Side-chain swaps in a nanobody against a CdvA-like coiled-coil protein

A lone methionine stood out among the branched, polar and charged side chains of the helical site on the target, a CdvA-like coiled-coil domain-containing protein from the TACK group. All structures and binding outcomes here were predicted by computation, and none was measured.

Target sequence: MSVLNKIKSFFTKLFGTKQSAVGTVVEEKKEMHPLEVKMRELLKEKEIIRAEIENLEKLYDSGSITAMEHDKLMREKINKILEINREIAEIKRQLATEGILV

Starting nanobody: QVKLQESGGGLVQPGESLTLSCAVSVRRLGLYTFGWYRQAPGKQREMVASILANGAIDYLDSVKGRFTVSRDNTKNTVKLQMNSLKPEDTAIYYCNAGSIWGDDSEQYWGQGTQVTVSS

Predicted structure:
Amino acid sequence: MSVLNKIKSFFTKLFGTKQSAVGTVVEEKKEMHPLEVKMRELLKEKEIIRAEIENLEKLYDSGSITAMEHDKLMREKINKILEINREIAEIKRQLATEGILV
Amino acid sequence: QVKLQESGGGLVQPGESLTLSCAVSVRRLGLYTFGWYRQAPGKQREMVASILANGAIDYLDSVKGRFTVSRDNTKNTVKLQMNSLKPEDTAIYYCNAGSIWGDDSEQYWGQGTQVTVSS
């Protein structure tokens, strides 16, 4: 039995014998495809822009910015979201051709 | 919840025009992408026209130059002007909406309106 198999057997025995608390803290490091990393970054960027849009709506509703300022800033942010959506769709198509389901 | 209600379908002769209207139950149209789709009996549903949240427009090649999509943010409506109608345009026409925040599977559909172009 190789050293690697002994290590795997030990961890299997340890987690199966000890309560789930130990097993739940043992995490496998997952290597991510570079496109999956890129997609996660794009999703984070969308979340940031969503918060910015919500803030713009509050500023407009309070009268802190004009309708012209609101329209300009909203147009810029909506255009960025649509670009991000296109990039995500492209990434998903490429990953599917490589057999990676996302 | 987004609700879409189409209207304006009917029976017309070849060469005539129809305007379809889609009433949309959202507070801000500008956060949505809209499409008009059609489905003839025995065929797959196909996109006829789209208008993105930023106003960009695209058309199915076979209707380009005859159909015009538009939206009116003050009336919460999306319209499809259909000119020079042909028997091949006969189908149920559906309005579709997708939020810029949702994934590709999060889309909303109306019940459809029948357009019939009789020879």

Residues were numbered sequentially along each chain, without an antibody numbering scheme. Each step was compared with the reference, the best design up to that point.

1. Leucine in place of the binder's Ile100, in CDR3, ranked lower than the starting design. Isoleucine had packed against target Ile81 and made a backbone hydrogen bond to Asn85. Leucine kept both and added target Ile78 and Leu82, while binder Ala53 left Leu82. The wider contact did not explain the decline.

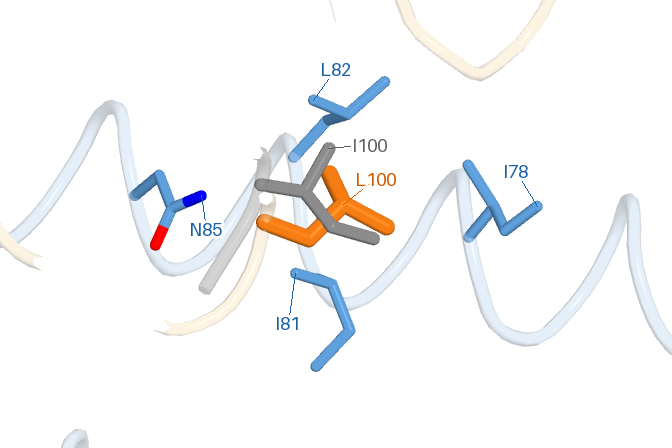
Leucine in place of Ile100 near Ile78, Ile81, Leu82 and Asn85, with the old side chain gray, the new one orange and target residues blue. Throughout, dashed lines are the polar contacts of just the one model drawn; the text goes by what most predictions agree on, which may be fewer bonds.

2. Serines in place of Arg28 and Thr33, both in the binder's CDR1, scored about level with the reference and were not kept. Arginine's salt bridge to target Glu57 and threonine's faint contact with Leu82 disappeared. The pose also shifted, obscuring the value of either contact.

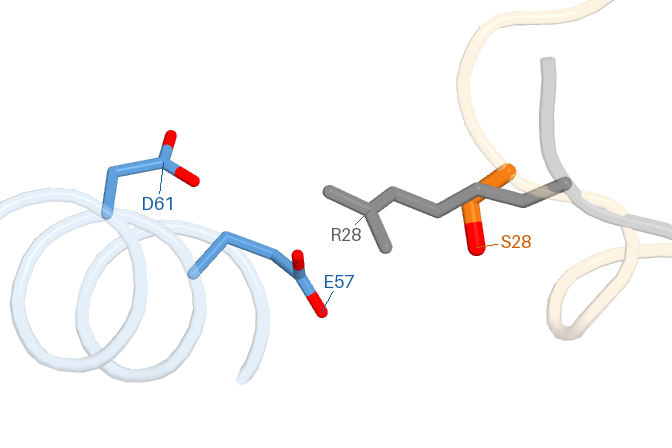
Serine in place of Arg28, with target Glu57 and Asp61.

3. With tyrosines in place of binder Arg28 and Ile100, the design ranked far lower. No reliable binding arrangement was predicted. Removing the charge that faced target Glu57, or adding a bulky ring beside Ile81, could have been responsible.

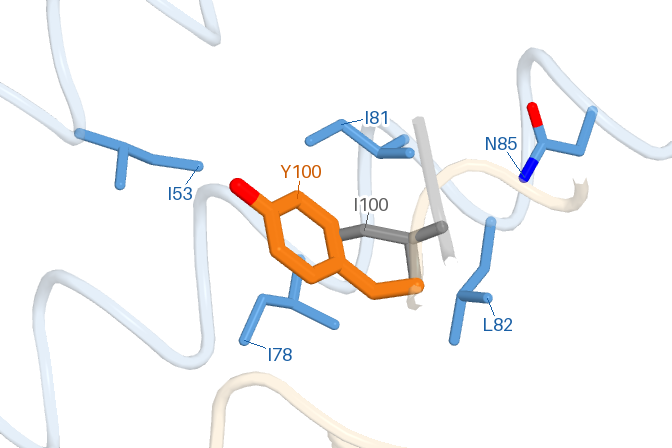
Tyrosine in place of Ile100, with target Ile78, Ile81, Leu82 and Asn85.

4. Valine in place of the binder's Asn54, in CDR2, scored below the reference. Asparagine had hydrogen-bonded to target Asn79 and rested on Leu82. Valine packed against both and Ile78, and gained a backbone bond to Arg75, but lost the bond to Asn79. Extra nonpolar contact apparently did not compensate for the paired amides.

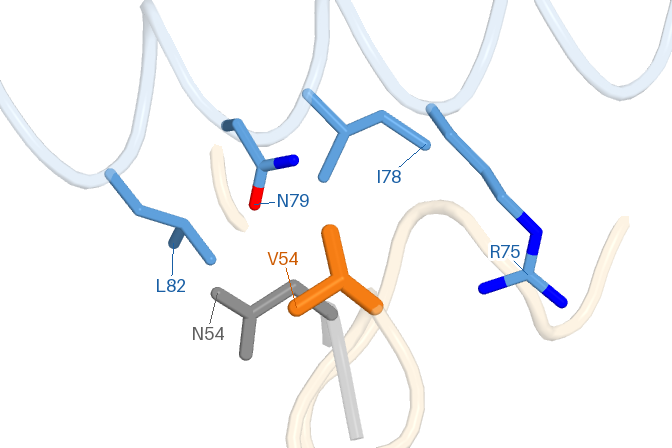
Valine in place of Asn54, with target Arg75, Ile78, Asn79 and Leu82.

5. Tyrosine in place of binder Ala53, together with valine in place of Ile100, ranked far lower. The complex could not be modelled with confidence. A ring may have crowded target Leu82, where alanine had sat, or the shorter valine may have covered Ile81 less well.

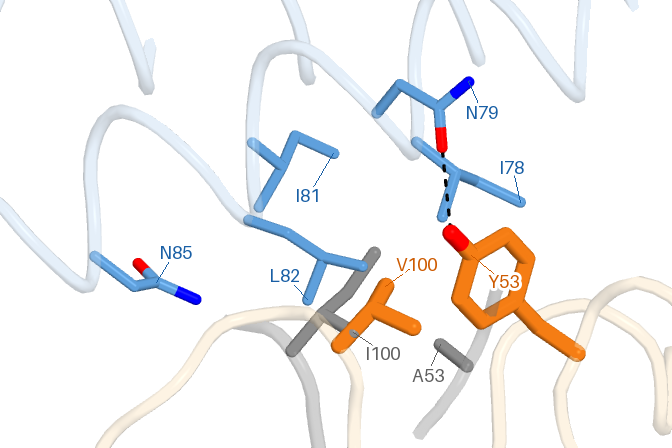
Valine in place of Ile100 and tyrosine in place of Ala53, with target Ile78, Asn79, Ile81, Leu82 and Asn85.

6. The design with leucine in place of Arg28 and serine in place of Asn54 scored far below the reference. Its placement was too uncertain for contacts to be assigned. The swaps removed the side chains that had bonded to target Glu57 and Asn79, possibly loosening two loops at once.

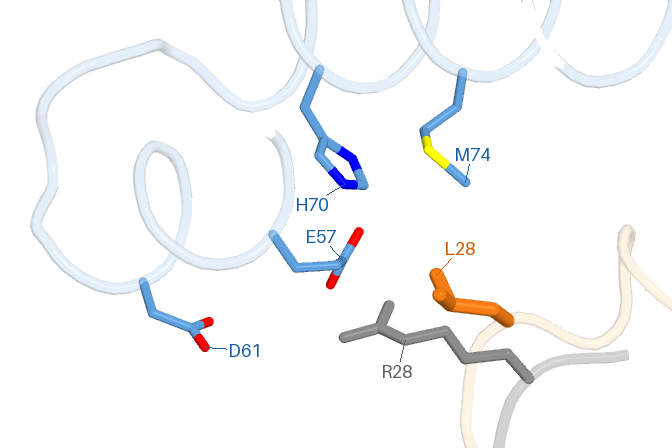
Leucine in place of Arg28, with target Glu57, Asp61, His70 and Met74.

7. Threonine in place of binder Ile57 (CDR2) and leucine in place of Trp101 (CDR3) ranked higher, and both were carried forward. Position 57 had no stable target contact either way. Tryptophan had lain against target Arg50, Ile53 and Ile81; leucine gave up Ile53 but added a backbone hydrogen bond to Arg50. Binder Ile100 gained a backbone bond to target Lys46 and packing with Ile78 and Leu82. CDR3 may have seated more closely, although neither swap was tested alone.

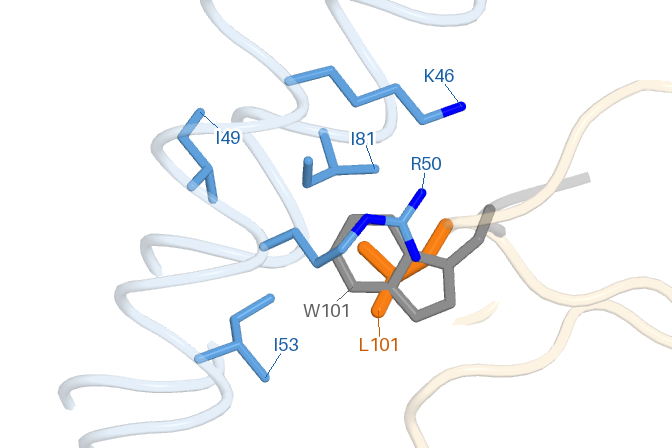
Leucine in place of Trp101, with target Lys46, Arg50, Ile53 and Ile81.

8. Methionine in place of binder Asn54, with valine in place of Ile100, scored far below the new reference. Methionine stayed on target Leu82 without bonding to Asn79, and valine, one carbon shorter than isoleucine, no longer reached Ile78. These losses plausibly outweighed new salt bridges from binder Arg27 to target Glu57 and Asp61.

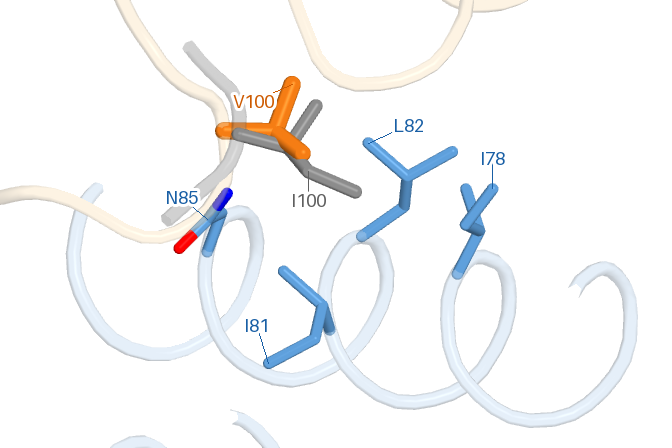
Valine in place of Ile100, with target Ile78, Ile81, Leu82 and Asn85.

9. Phenylalanine in place of binder Leu101 left the ranking essentially unchanged, and leucine stayed. The ring packed against target Arg50, Ile81 and additionally Ile53, but backbone bonds to Arg50 and Lys46 were lost. Broader packing may have balanced the missing bonds.

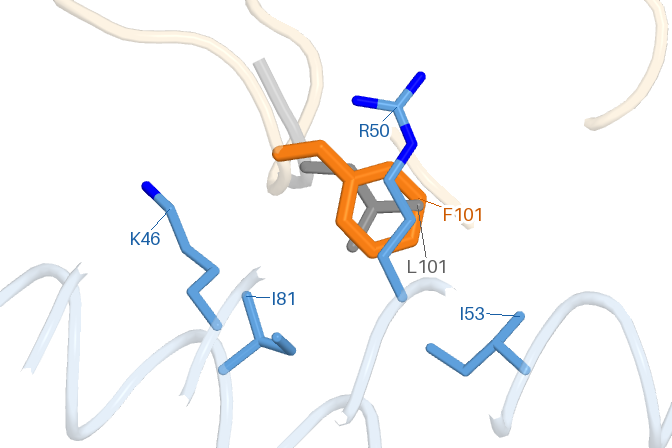
Phenylalanine in place of Leu101, with target Lys46, Arg50, Ile53 and Ile81.

10. Tryptophans in place of binder Asn54 and Leu101 ranked far lower. Trp54 only grazed target Ile78 and Asn79, forfeiting the hydrogen bond and the Leu82 contact. Trp101 packed broadly and bonded to target Lys46 instead of Arg50, while binder Ile100 and Gly102 lost their bonds to Lys46. Either large ring could have unsettled the fit.

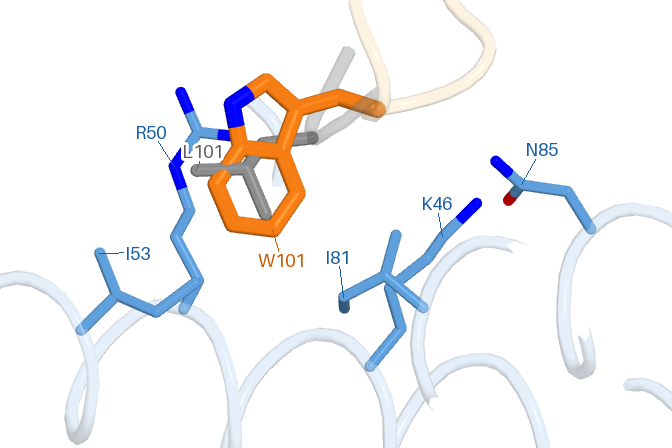
Tryptophan in place of Leu101, with target Lys46, Arg50, Ile53 and Ile81.

11. With valine in place of Asn54 and glutamate in place of Ile100, the binder scored far below the reference. No dependable pose emerged. Valine had already been unfavorable alone, and a carboxylate probably suited the nonpolar patch of target Ile78, Ile81 and Leu82 poorly.

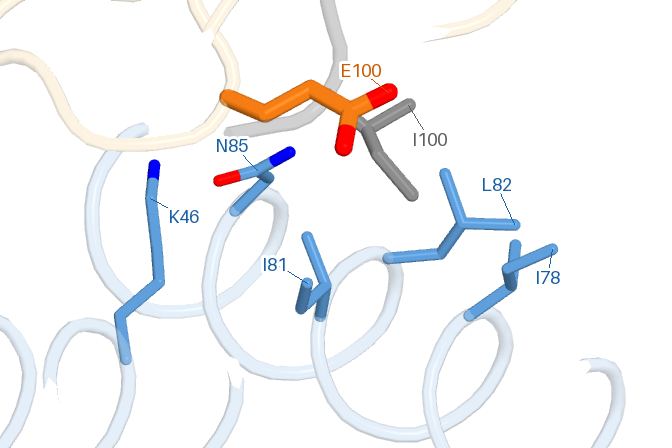
Glutamate in place of Ile100, with target Lys46, Ile78, Ile81, Leu82 and Asn85.

12. Phenylalanine in place of binder Gly30 (CDR1) and proline in place of Asp104 (CDR3) scored above the reference, and both were retained. Glycine had merely brushed target Ile78, whereas the ring packed against Met74, whose flexible sulfur-containing side chain suits aromatic partners. Binder Arg28 gained a salt bridge to target Glu54. The pair prevailed despite losing Asp104's salt bridge to target Lys92 and binder Leu31's packing on Ile78, though individual contributions were unresolved.

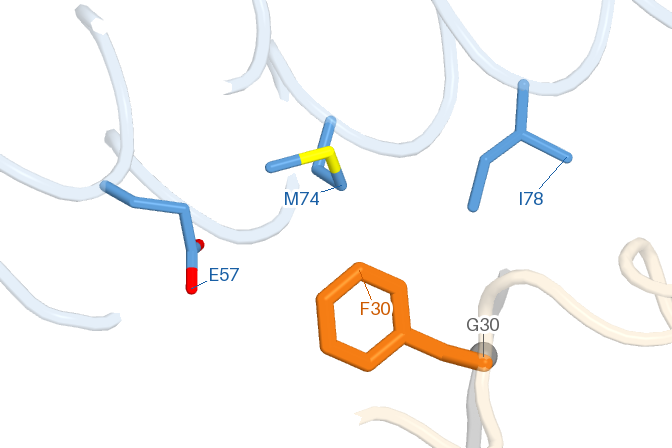
Phenylalanine in place of Gly30, with target Glu57, Met74 and Ile78.

13. Phenylalanine in place of binder Leu31 (CDR1), alongside arginine in place of Asn54, ranked far lower. Phe31 packed against target Ile53, Met74 and Ile78, more than leucine had, and Arg54 preserved the Asn79 bond and Leu82 contact. Binder Arg28 lost target Glu54, but Arg27 gained salt bridges, so the contacts hardly accounted for the drop.

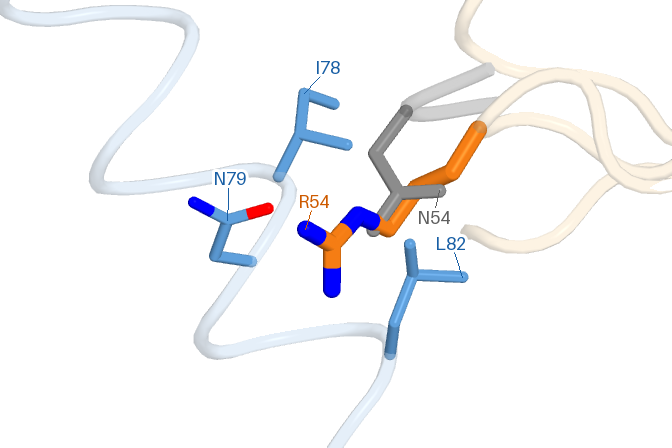
Arginine in place of Asn54, with target Ile78, Asn79 and Leu82.

14. Phenylalanine in place of Leu31, this time with leucine in place of Gly102 (CDR3), scored far below the reference. Phe31 met target Ile53 and Met74, and Leu102 made a backbone bond to Lys46, which glycine had only skimmed. However, binder Leu101 lost its packing on target Arg50 and Ile81, and Arg28 again lost Glu54. Added bulk may have displaced both loops.

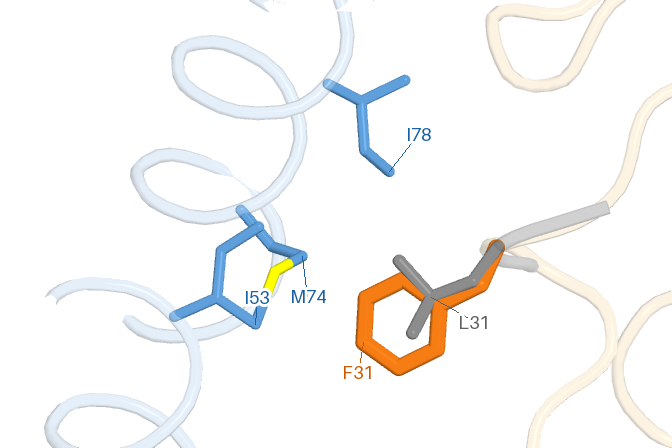
Phenylalanine in place of Leu31, with target Ile53, Met74 and Ile78.

15. Phenylalanine in place of the binder's Leu29, in CDR1, ranked higher and was adopted. Neither residue made lasting contact with the target, but binder Leu31 regained its packing on target Ile78. The benefit was presumably indirect, perhaps through the shape of the loop.

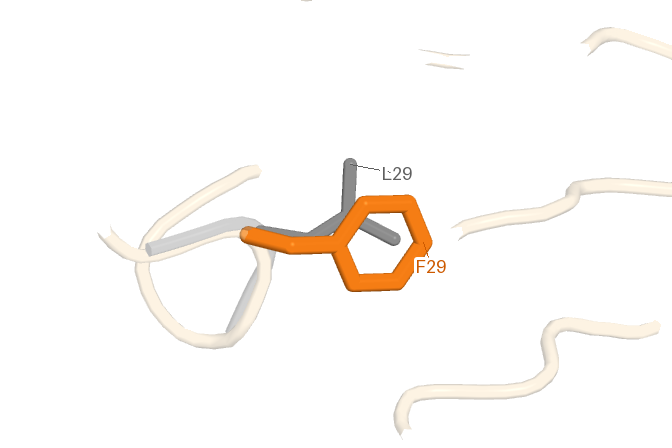
Phenylalanine in place of Leu29, with no target residue near enough to be drawn.

16. Histidines in place of binder Arg28 and Asn54 scored far below the reference. Shorter and mostly uncharged, His28 touched target Glu57 without arginine's salt bridges to it and Glu54. His54 kept Leu82 but dropped the Asn79 bond, and binder Ile100 lost its bond to target Lys46. The combined polar losses were a likely cause.

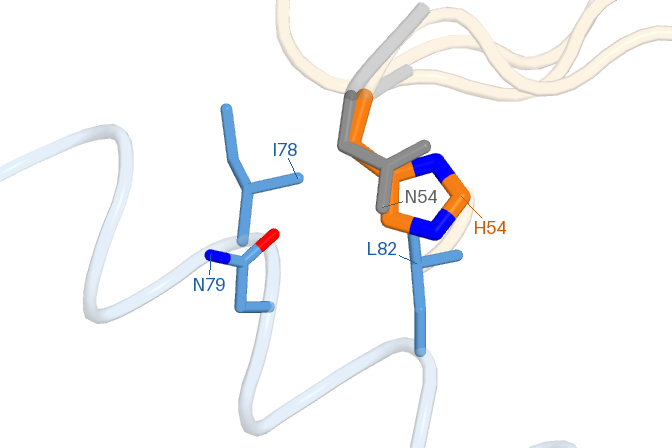
Histidine in place of Asn54, with target Ile78, Asn79 and Leu82.

17. Asparagine in place of Ser99 and leucine in place of Pro104, both in the binder's CDR3, ranked about the same and were not retained. Position 99 remained out of steady contact. Leu104 packed against target Asn85 and Ile88, where proline had only grazed Lys92, but binder Leu31 left target Ile78, possibly cancelling the gain.

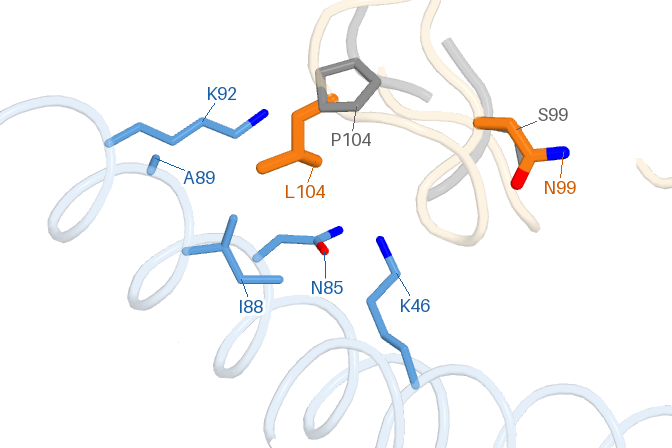
Leucine in place of Pro104 and asparagine in place of Ser99, with target Lys46, Asn85, Ile88 and Lys92.

The best design overall came from step 15 and carried Phe29, Phe30, Thr57, Leu101 and Pro104. It ranked far higher than the start, with a confidently predicted interface.

Final nanobody: QVKLQESGGGLVQPGESLTLSCAVSVRRFFLYTFGWYRQAPGKQREMVASILANGATDYLDSVKGRFTVSRDNTKNTVKLQMNSLKPEDTAIYYCNAGSILGDPSEQYWGQGTQVTVSS

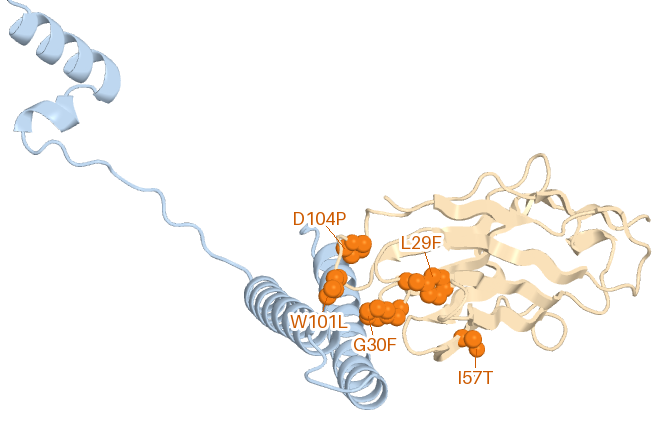
The final complex, with the target pale blue, the binder pale orange and side chains that differ from the start as orange spheres.

The predictions favored a nonpolar core: binder Ile100 on target Ile78, Ile81 and Leu82, and leucine or phenylalanine at binder position 101 on target Arg50, Ile53 and Ile81. With leucine, the CDR3 backbone bonded to target Lys46, Arg50 and Asn85. CDR1 extended this core with Phe30 on target Met74 and Leu31 on Ile53 and Ile78, apparently supported by Phe29. At the edges, the favored partners were binder Asn54 for target Asn79 and Leu82, and Arg28 for target Glu54 and Glu57, although the arginine's contribution was never isolated. Binder position 104 did not need a charge.

The predictions argued against replacing Asn54 or Ile100, since every design that did so ranked lower, even with a conservative swap. More tentatively, because they were tested only in pairs, they disfavored added bulk at binder positions 31, 53 and 102. More contact alone did not reliably improve predicted binding.